# Changes to a nanobody against an ACT domain-containing protein

The target was an ACT domain-containing protein from Desulfosarcina ovata, possibly a single domain of it, and the binder was a 112-residue nanobody. Every structure and binding outcome here was predicted by computation, and none was measured.

Target sequence: MTLNLKLLPDHLAVCRLPAKRAVPAWALSGTLHAIVWTTEETSIVCQAADVPEDVRAERGWRALAIDGPLDFALTGILVKIAQPLSDAGIPIFALSTFDTDYVLVKDSNLKRAINALAEAGHHVQSIP

Starting design: EVQLVESGGGLVQAGGSLRLSCVASGIDLSDDVTAWYRQPPGNERDWVATIYKERTSYADSVKGRFTVSRDNAKNTLYLQMNSLEPEDTATYYCWDISDDIWGQGTLVTVSS

This is the structural model for those sequences.
């Protein structure tokens, strides 16, 4: 199955805060941002430029969005993207929303990721 | 220094043809996903066509009229545009998606 993906313009960070933290104001900008609370941590994806320097974060992420909306009955959508990237040795960070999935890769791996997805038959585009 | 340079744009009457070229230096296009985009006056850039190795894909609005190709020996991406319509008027850009590098654009004006 061929999927269409879009490379988002955001330059993202994945941040770790202690559990039970309120949403910081700096986490709320950009095309894509996400906050997940667990009993163990507050995990944040947001614009890297907005993250204070003293926050524990992995910077340098770019996001590939699978064109949606995806039907909830579909299976294997994320794995069709994750498998070629895994076969190419590329670490990912994945997010799901109501409409679709997002796969983040480090900027240093972006060329390899795009080529691996194209080799697997998927189409990658960008929003200018 | 990596550079993409588009050429071949100009004024053409509806129904006419143009061939755009995008010459790359500092990178090798043959291993990359490369594409043509266009920006109509006052609008955002729209995807036109993509090529990776022997595989091509096209926006619905240009299927059957436009053909993307690549000459690896010349490190050049082409867009053959036939049956041009006034709605095809735009600045056309080549983009190496794999290396995230854009050209500066070439203007195509299609008059009725």
């Amino acid at each position: 199955m061929t999927l269409n993906l879009k490379l988002l313009p955001d330059h993202l960070a994945v941040c770790r805060l202690p559990a039970k933290r309120a949403v910081p104001a700096w986490a709320l900008s950009g095309t894509l941002h996400a906050i997940v609370w667990t009993t163990e941590e507050t995990s944040i994806v947001c614009q890297a430029a907005d993250v204070p320097e003293d926050v524990r974060a992995e910077r340098g992420w770019r996001a590939l969005a699978i064109d949606g909306p995806l039907d909830f009955a579909l299976t294997g959508i994320l794995v069709k993207i994750a498998q070629p990237l895994s076969d190419a040795g590329i670490p990912i960070f994945a997010l799901s929303t109501f409409d679709t999935d997002y796969v983040l890769v480090k900027d240093s791996n972006l060329k390899r990721a795009i080529n691996a997805l194209a080799e697997a038959g998927h189409h990658v585009q960008s929003i200018p | 220094e990596v550079q993409l340079v588009e050429s071949g744009g100009g004024l053409v009457q509806a129904g006419g043809s143009l061939r755009l070229s995008c010459v790359a230096s500092g990178i090798d296009l043959s291993d990359d996903v490369t594409a043509w985009y266009r920006q109509p006056p006052g609008n955002e850039r729209d995807w036109v066509a993509t090529i990776y190795k022997e595989r091509t894909s096209y926006a619905d609005s240009v299927k059957g009229r436009f053909t993307v190709s690549r000459d690896n020996a010349k490190n050049t991406l082409y867009l053959q545009m036939n049956s041009l319509e006034p709605e095809d008027t735009a600045t056309y850009y080549c983009w190496d998606i794999s290396d995230d590098i854009w050209g500066q654009g070439t203007l195509v004006t299609v008059s009725s």

Residues are numbered sequentially along each chain, without an antibody numbering scheme.

The starting design sat against a helix and a neighboring strand near the target's C-terminus. At one end of the helix, binder D32 and D99 formed salt bridges with target K111. At the other, binder Y52 and K53 engaged target E119, while binder R55 hydrogen-bonded to the backbone of target A118. Between them, binder V33 and I97 covered target I114, and binder S98 and the backbone of D31 hydrogen-bonded to target N115.

Beyond the helix, binder Y37, R45, W47, W95 and W102 met the target's Q125 to P128 stretch, and binder D100 paired with target R62. Each round changed the binder and was compared with the baseline, the best design up to that point.

## 1. S98R

S98R probably made a worse binder and was dropped. The small CDR3 serine had hydrogen-bonded to target N115. Arginine may have been too long for that site, or repelled by nearby target K111, but the variant could not be placed reliably enough to tell.

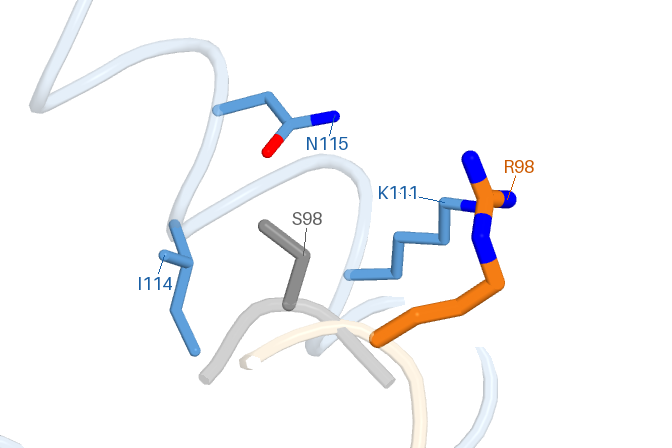
S98R overlaid on the earlier pose near target K111, I114 and N115, with the old side chain gray, the new one orange and target residues blue. Each close-up shows one of several predicted models, with close polar atoms joined by dashes; a bond that most other predictions lack is treated as absent in the text.

## 2. Y52F+D99G

With Y52F+D99G, predicted binding went down. In CDR2, phenylalanine lacked the hydroxyl that Y52 had offered target E119. In CDR3, glycine lacked the acid that had paired with target K111. No dependable complex emerged, neither change could be blamed alone, and the baseline stood.

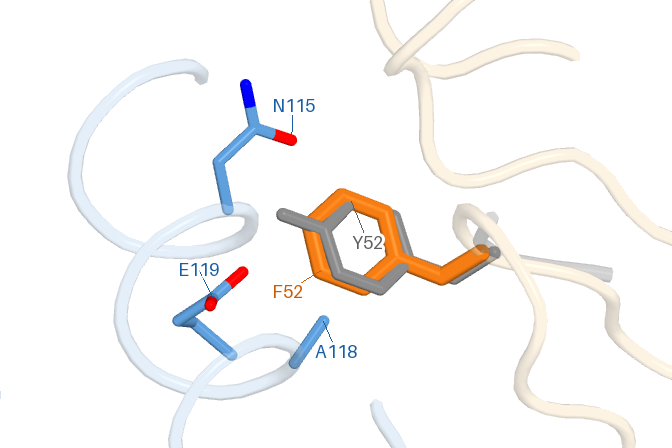
Y52F beside target N115, A118 and E119.

## 3. S98D

Under S98D, interaction with the target was predicted to be disfavored, so serine stayed. Aspartate can accept hydrogen bonds, but it is larger than serine, charged and costly to strip of water. The variant's placement was uncertain, leaving only the inference that a small neutral hydroxyl better suited target N115.

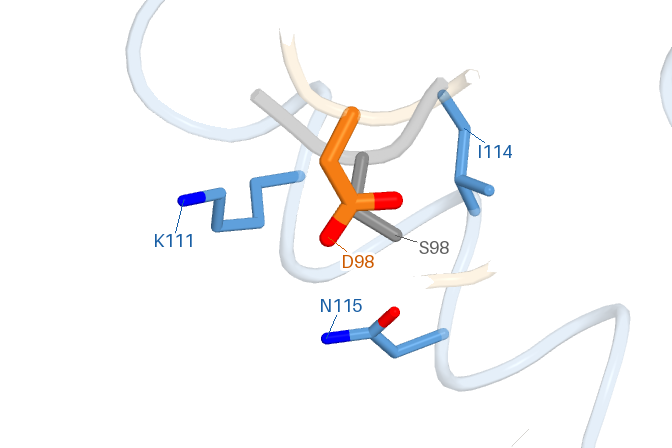
S98D beside target K111, I114 and N115.

## 4. K53Y+S98A

When K53Y+S98A was introduced, modeled binding declined, and the pair was discarded. Tyrosine could not reproduce the salt bridge from CDR2 to target E119, and alanine had no hydroxyl for target N115. Either loss could have mattered, and there was no trustworthy structure to inspect.

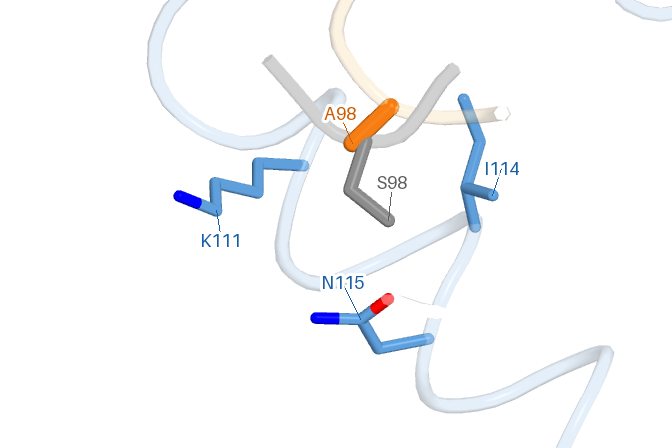
S98A among target K111, I114 and N115.

## 5. D99S

The computed effect of D99S was unfavorable for binding, and aspartate was retained. Binder D99 had rested against target K111 and balanced its positive charge. The new contacts were unresolved, but this lone change suggested that a small polar group could not stand in for the acid.

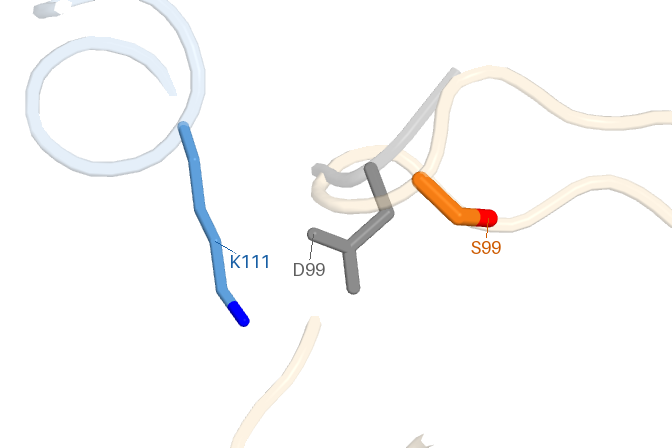
D99S overlaid on the earlier pose beside target K111.

## 6. Y52F+S57K

Y52F+S57K was predicted to favor binding and became the baseline. Binder F52 gave up the hydrogen bond to target E119 but still lay against A118 and E119. Also in CDR2, S57 had only grazed target H123, whereas the longer K57 packed against it and hydrogen-bonded to target N4. That reach may have helped, although the changes were not separated.

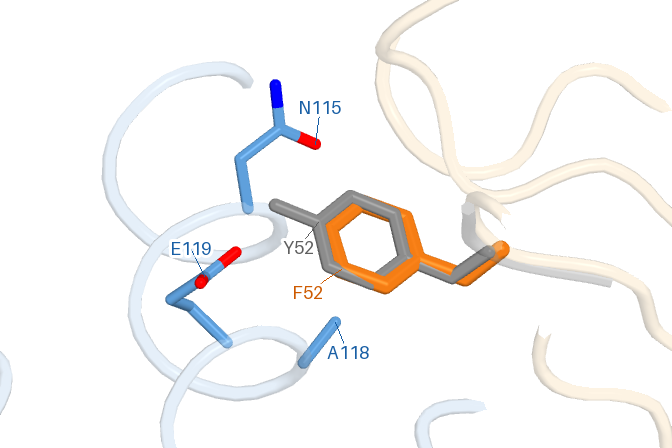
Y52F against target N115, A118 and E119.

## 7. I97T+S98Y

I97T+S98Y probably made a much worse binder and was not kept. Threonine put a polar group where binder I97 had met the hydrophobic target residues I114 and V124, and tyrosine put a large ring at the serine site. Poorer burial and crowding were both plausible, but the prediction settled on no clear arrangement.

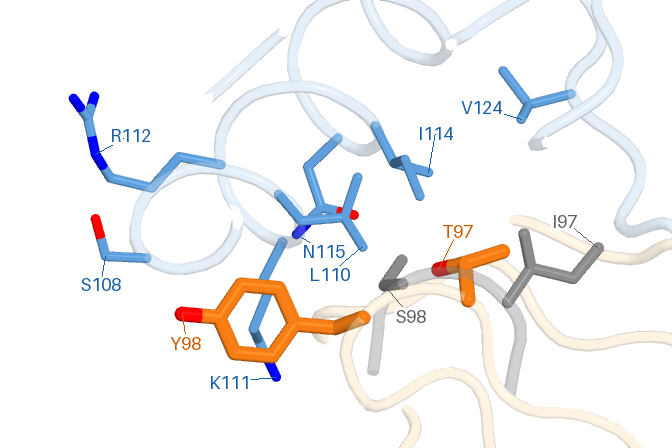
I97T+S98Y overlaid on the earlier pose, with target residues including K111, I114, N115 and V124.

## 8. F52I

With F52I, predicted binding went down sharply, and phenylalanine stayed. Its ring had covered A118 and E119 on the target helix. Isoleucine is also hydrophobic, but shorter and branched near the backbone. The variant had no reliable placement, which suggested that the ring's shape and reach mattered.

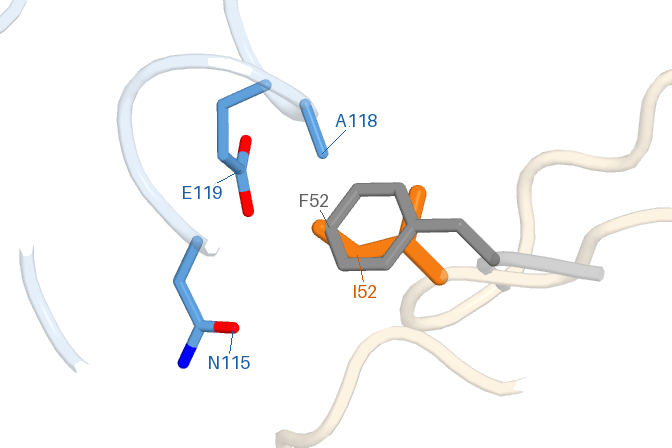
F52I near target N115, A118 and E119.

## 9. I97V

Under I97V, interaction with the target was predicted to be strongly favored, and this became the baseline. Valine, one carbon smaller, still touched target I114 and V124.

Elsewhere, new packing appeared between binder Y37 and target S126, binder E44 and target P128, and binder W95 and target L7. Binder R45 left target P128, and binder D99 stopped packing against target K111 while keeping its salt bridge. The smaller side chain may have let the whole surface settle into a better fit.

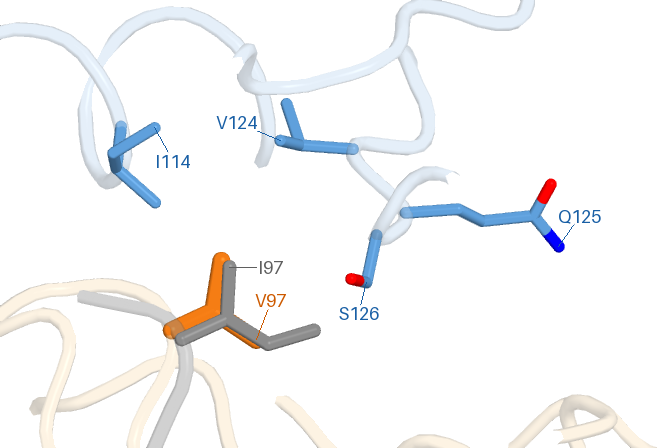
I97V beside target I114, V124, Q125 and S126.

## 10. V33W+K57Q

When V33W+K57Q was introduced, modeled binding declined steeply, and the baseline stood. In CDR1, V33 had sat against target I114, where tryptophan may have been too bulky. Glutamine replaced a lysine that by now both touched and hydrogen-bonded to target H123. No credible complex was available to show either effect.

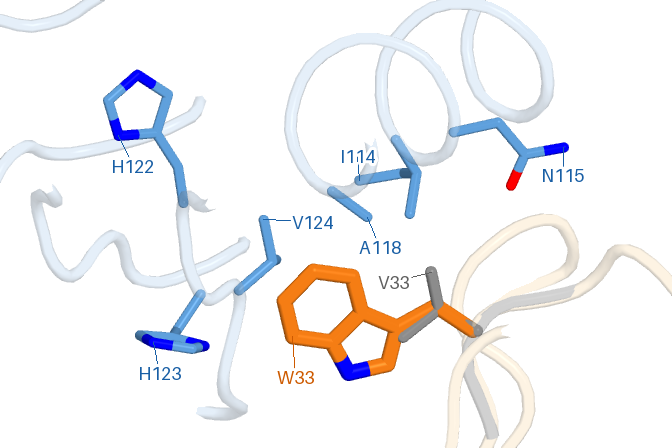
V33W overlaid on the earlier pose, with target residues including I114, A118, H123 and V124.

## 11. W95L+S98D

The computed effect of W95L+S98D was highly unfavorable, and both changes were dropped. The broad ring of W95 in CDR3 had spanned target L7, Q125 and S126, a surface leucine would probably cover less well. However, the variant's position was uncertain, and S98D had already hurt alone, so the cost of W95L remained unknown.

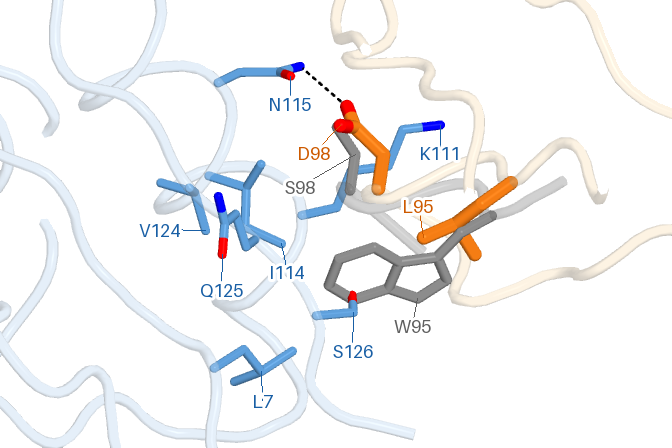
W95L+S98D with target residues including L7, N115, Q125 and S126.

## 12. D31A+F52Y

D31A+F52Y had essentially no predicted effect on binding, so the baseline was unchanged. Binder A31 kept the hydrogen bond to target N115, as expected for a bond made through the backbone. Binder Y52 lay against target N115, A118 and E119 and regained its hydrogen bond to E119. Unless the changes offset each other, neither the acid at 31 nor the hydroxyl at 52 mattered much.

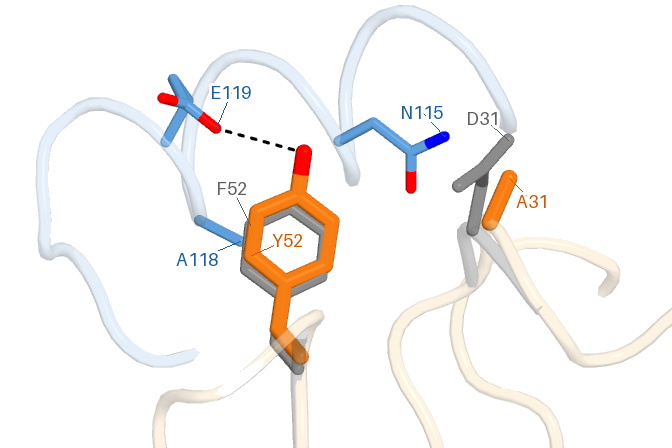
D31A+F52Y around target N115, A118 and E119.

## 13. F52V+K53G

F52V+K53G probably made a far worse binder and was rejected. It removed both the ring that had covered target A118 and E119 and the positive charge paired with E119. No convincing bound arrangement remained, consistent with CDR2 losing much of its hold on the helix.

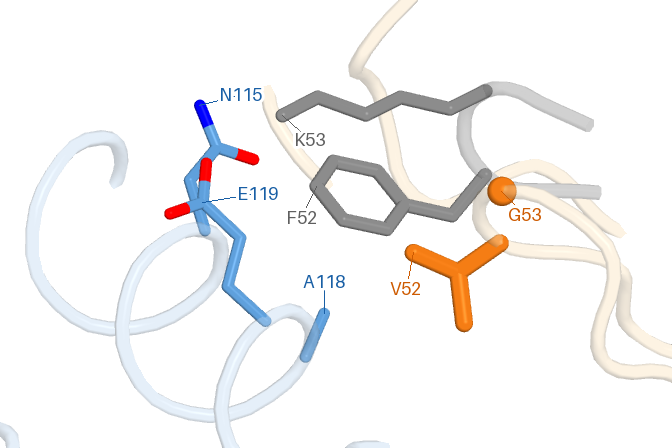
F52V+K53G near target N115, A118 and E119.

## 14. T34L+D99E

With T34L+D99E, predicted binding went up, and both changes entered the baseline. Binder E99 preserved the salt bridge to target K111, while CDR1 position 34 had no consistent target contact before or after. The contacts did not explain the gain. Glutamate's extra reach or an internal effect of leucine could have contributed.

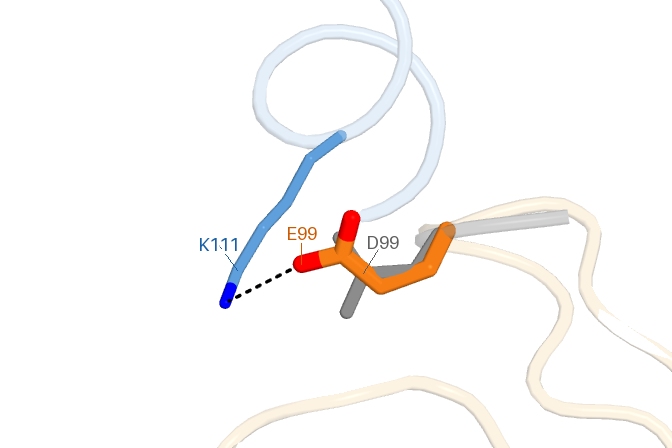
D99E beside target K111.

## 15. K57E+V97I

Under K57E+V97I, interaction with the target was predicted to be disfavored, and the pair was dropped. Binder K57 had by then only brushed target G121 and H123, whereas E57 packed against H123 and hydrogen-bonded to it. Binder I97 touched target I114 and V124, as valine had.

However, binder W47 lost its packing and T50 its hydrogen bond with target H123, and binder R55 lost its bond to the backbone of target E119. Undoing round 9 was a likely cause of the decline, though E57 may also have displaced its neighbors.

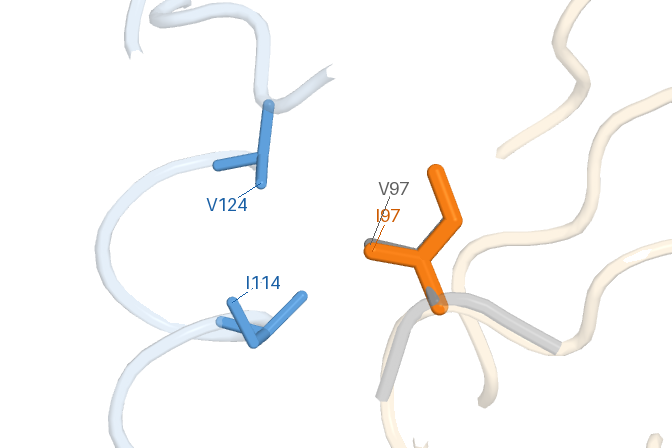
V97I against target I114 and V124.

## 16. D32Y+E99I

When D32Y+E99I was introduced, modeled binding declined greatly, so the acids stayed. Each had formed a salt bridge with target K111. Afterward, binder Y32 merely leaned on that lysine, I99 found no stable partner, and W95 lost contact with target L7. Packing apparently could not replace charge pairing around K111.

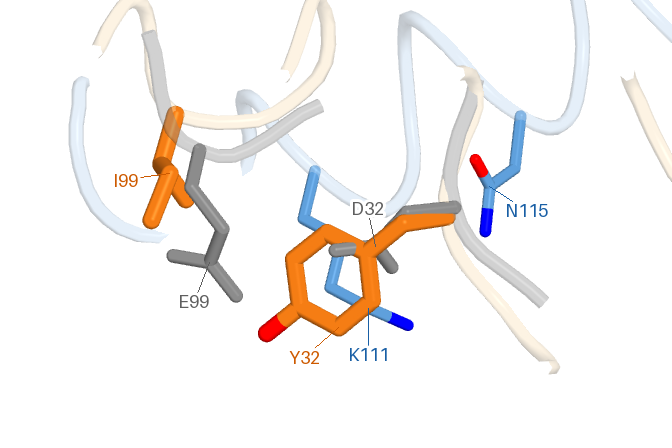
D32Y+E99I near target K111 and N115.

## 17. S98A

The computed effect of S98A was strongly unfavorable, and serine was retained. Alanine still packed against target K111 and I114, but the hydrogen bond to target N115 disappeared, as did the bond from the backbone of binder D31 to the same residue. Since only a hydroxyl had been removed, that group seemed to support the local network around N115.

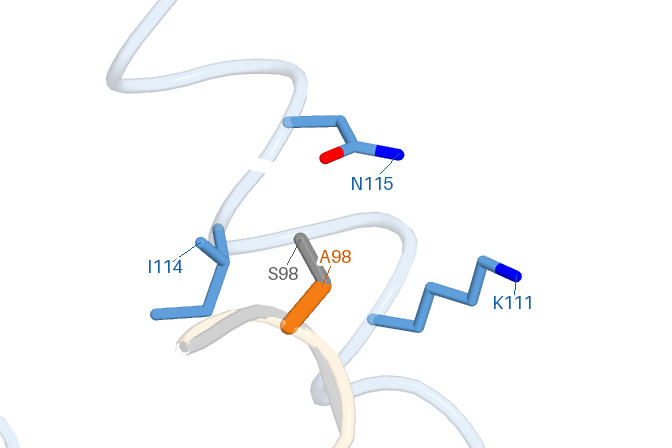
S98A next to target K111, I114 and N115.

## 18. V33I+R55L

V33I+R55L was predicted to be very unfavorable for binding and was not carried forward. In CDR2, R55 had hydrogen-bonded to the backbone of target A118 and E119 and formed a salt bridge with E119. A leucine side chain could do neither. Binder I33 also added bulk near target I114. The complex was too uncertain to read, and neither change was tested alone.

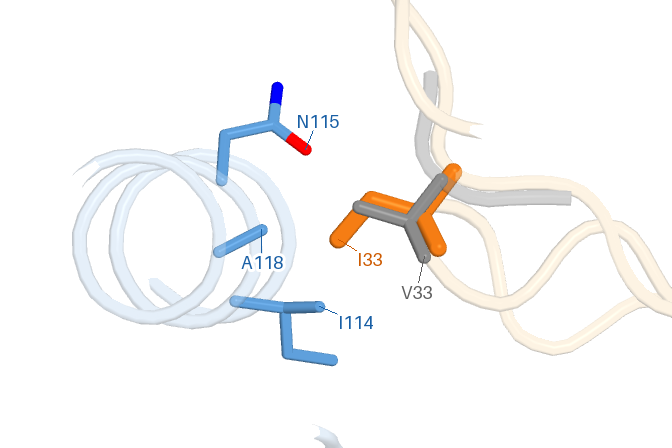
V33I beside target I114, N115 and A118.

## The final design and what the target wants

The best design came from round 14 and carried T34L+Y52F+S57K+I97V+D99E. It was predicted to bind far better than the start, with a confidently modeled interface.

Final design: EVQLVESGGGLVQAGGSLRLSCVASGIDLSDDVLAWYRQPPGNERDWVATIFKERTKYADSVKGRFTVSRDNAKNTLYLQMNSLEPEDTATYYCWDVSEDIWGQGTLVTVSS

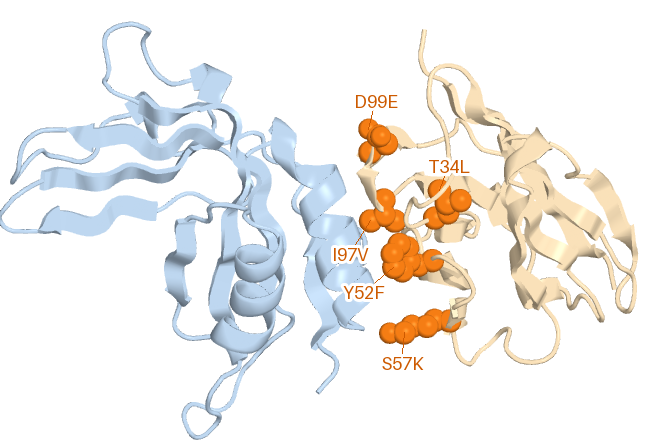
The whole final complex, with the target pale blue, the binder pale orange and side chains that differ from the start as orange spheres.

The predictions favor a binder that matches the charges at both ends of the target helix. That means acids at binder positions 32 and 99 for target K111, and basic residues at 53 and 55 for target E119. Evidence is most direct at 99, since the others changed only in pairs. Binder position 52 is best given an aromatic ring over target A118 and E119, with phenylalanine and tyrosine appearing comparable.

In the middle, the predictions favor small, closely fitted side chains: serine at binder 98 to hydrogen-bond with target N115, and valine at 97 against target I114 and V124. Binder V33 on target I114 and binder W95 across target L7, Q125 and S126 also look worth keeping, though neither was tested alone. Binder position 31 appears tolerant of alanine, and the separate contributions of L34 and K57 remain unresolved.

The changes to avoid, by these predictions, are removing the charge partners, trading the ring at 52 for a branched aliphatic side chain, adding bulk near target I114, and replacing the serine at 98.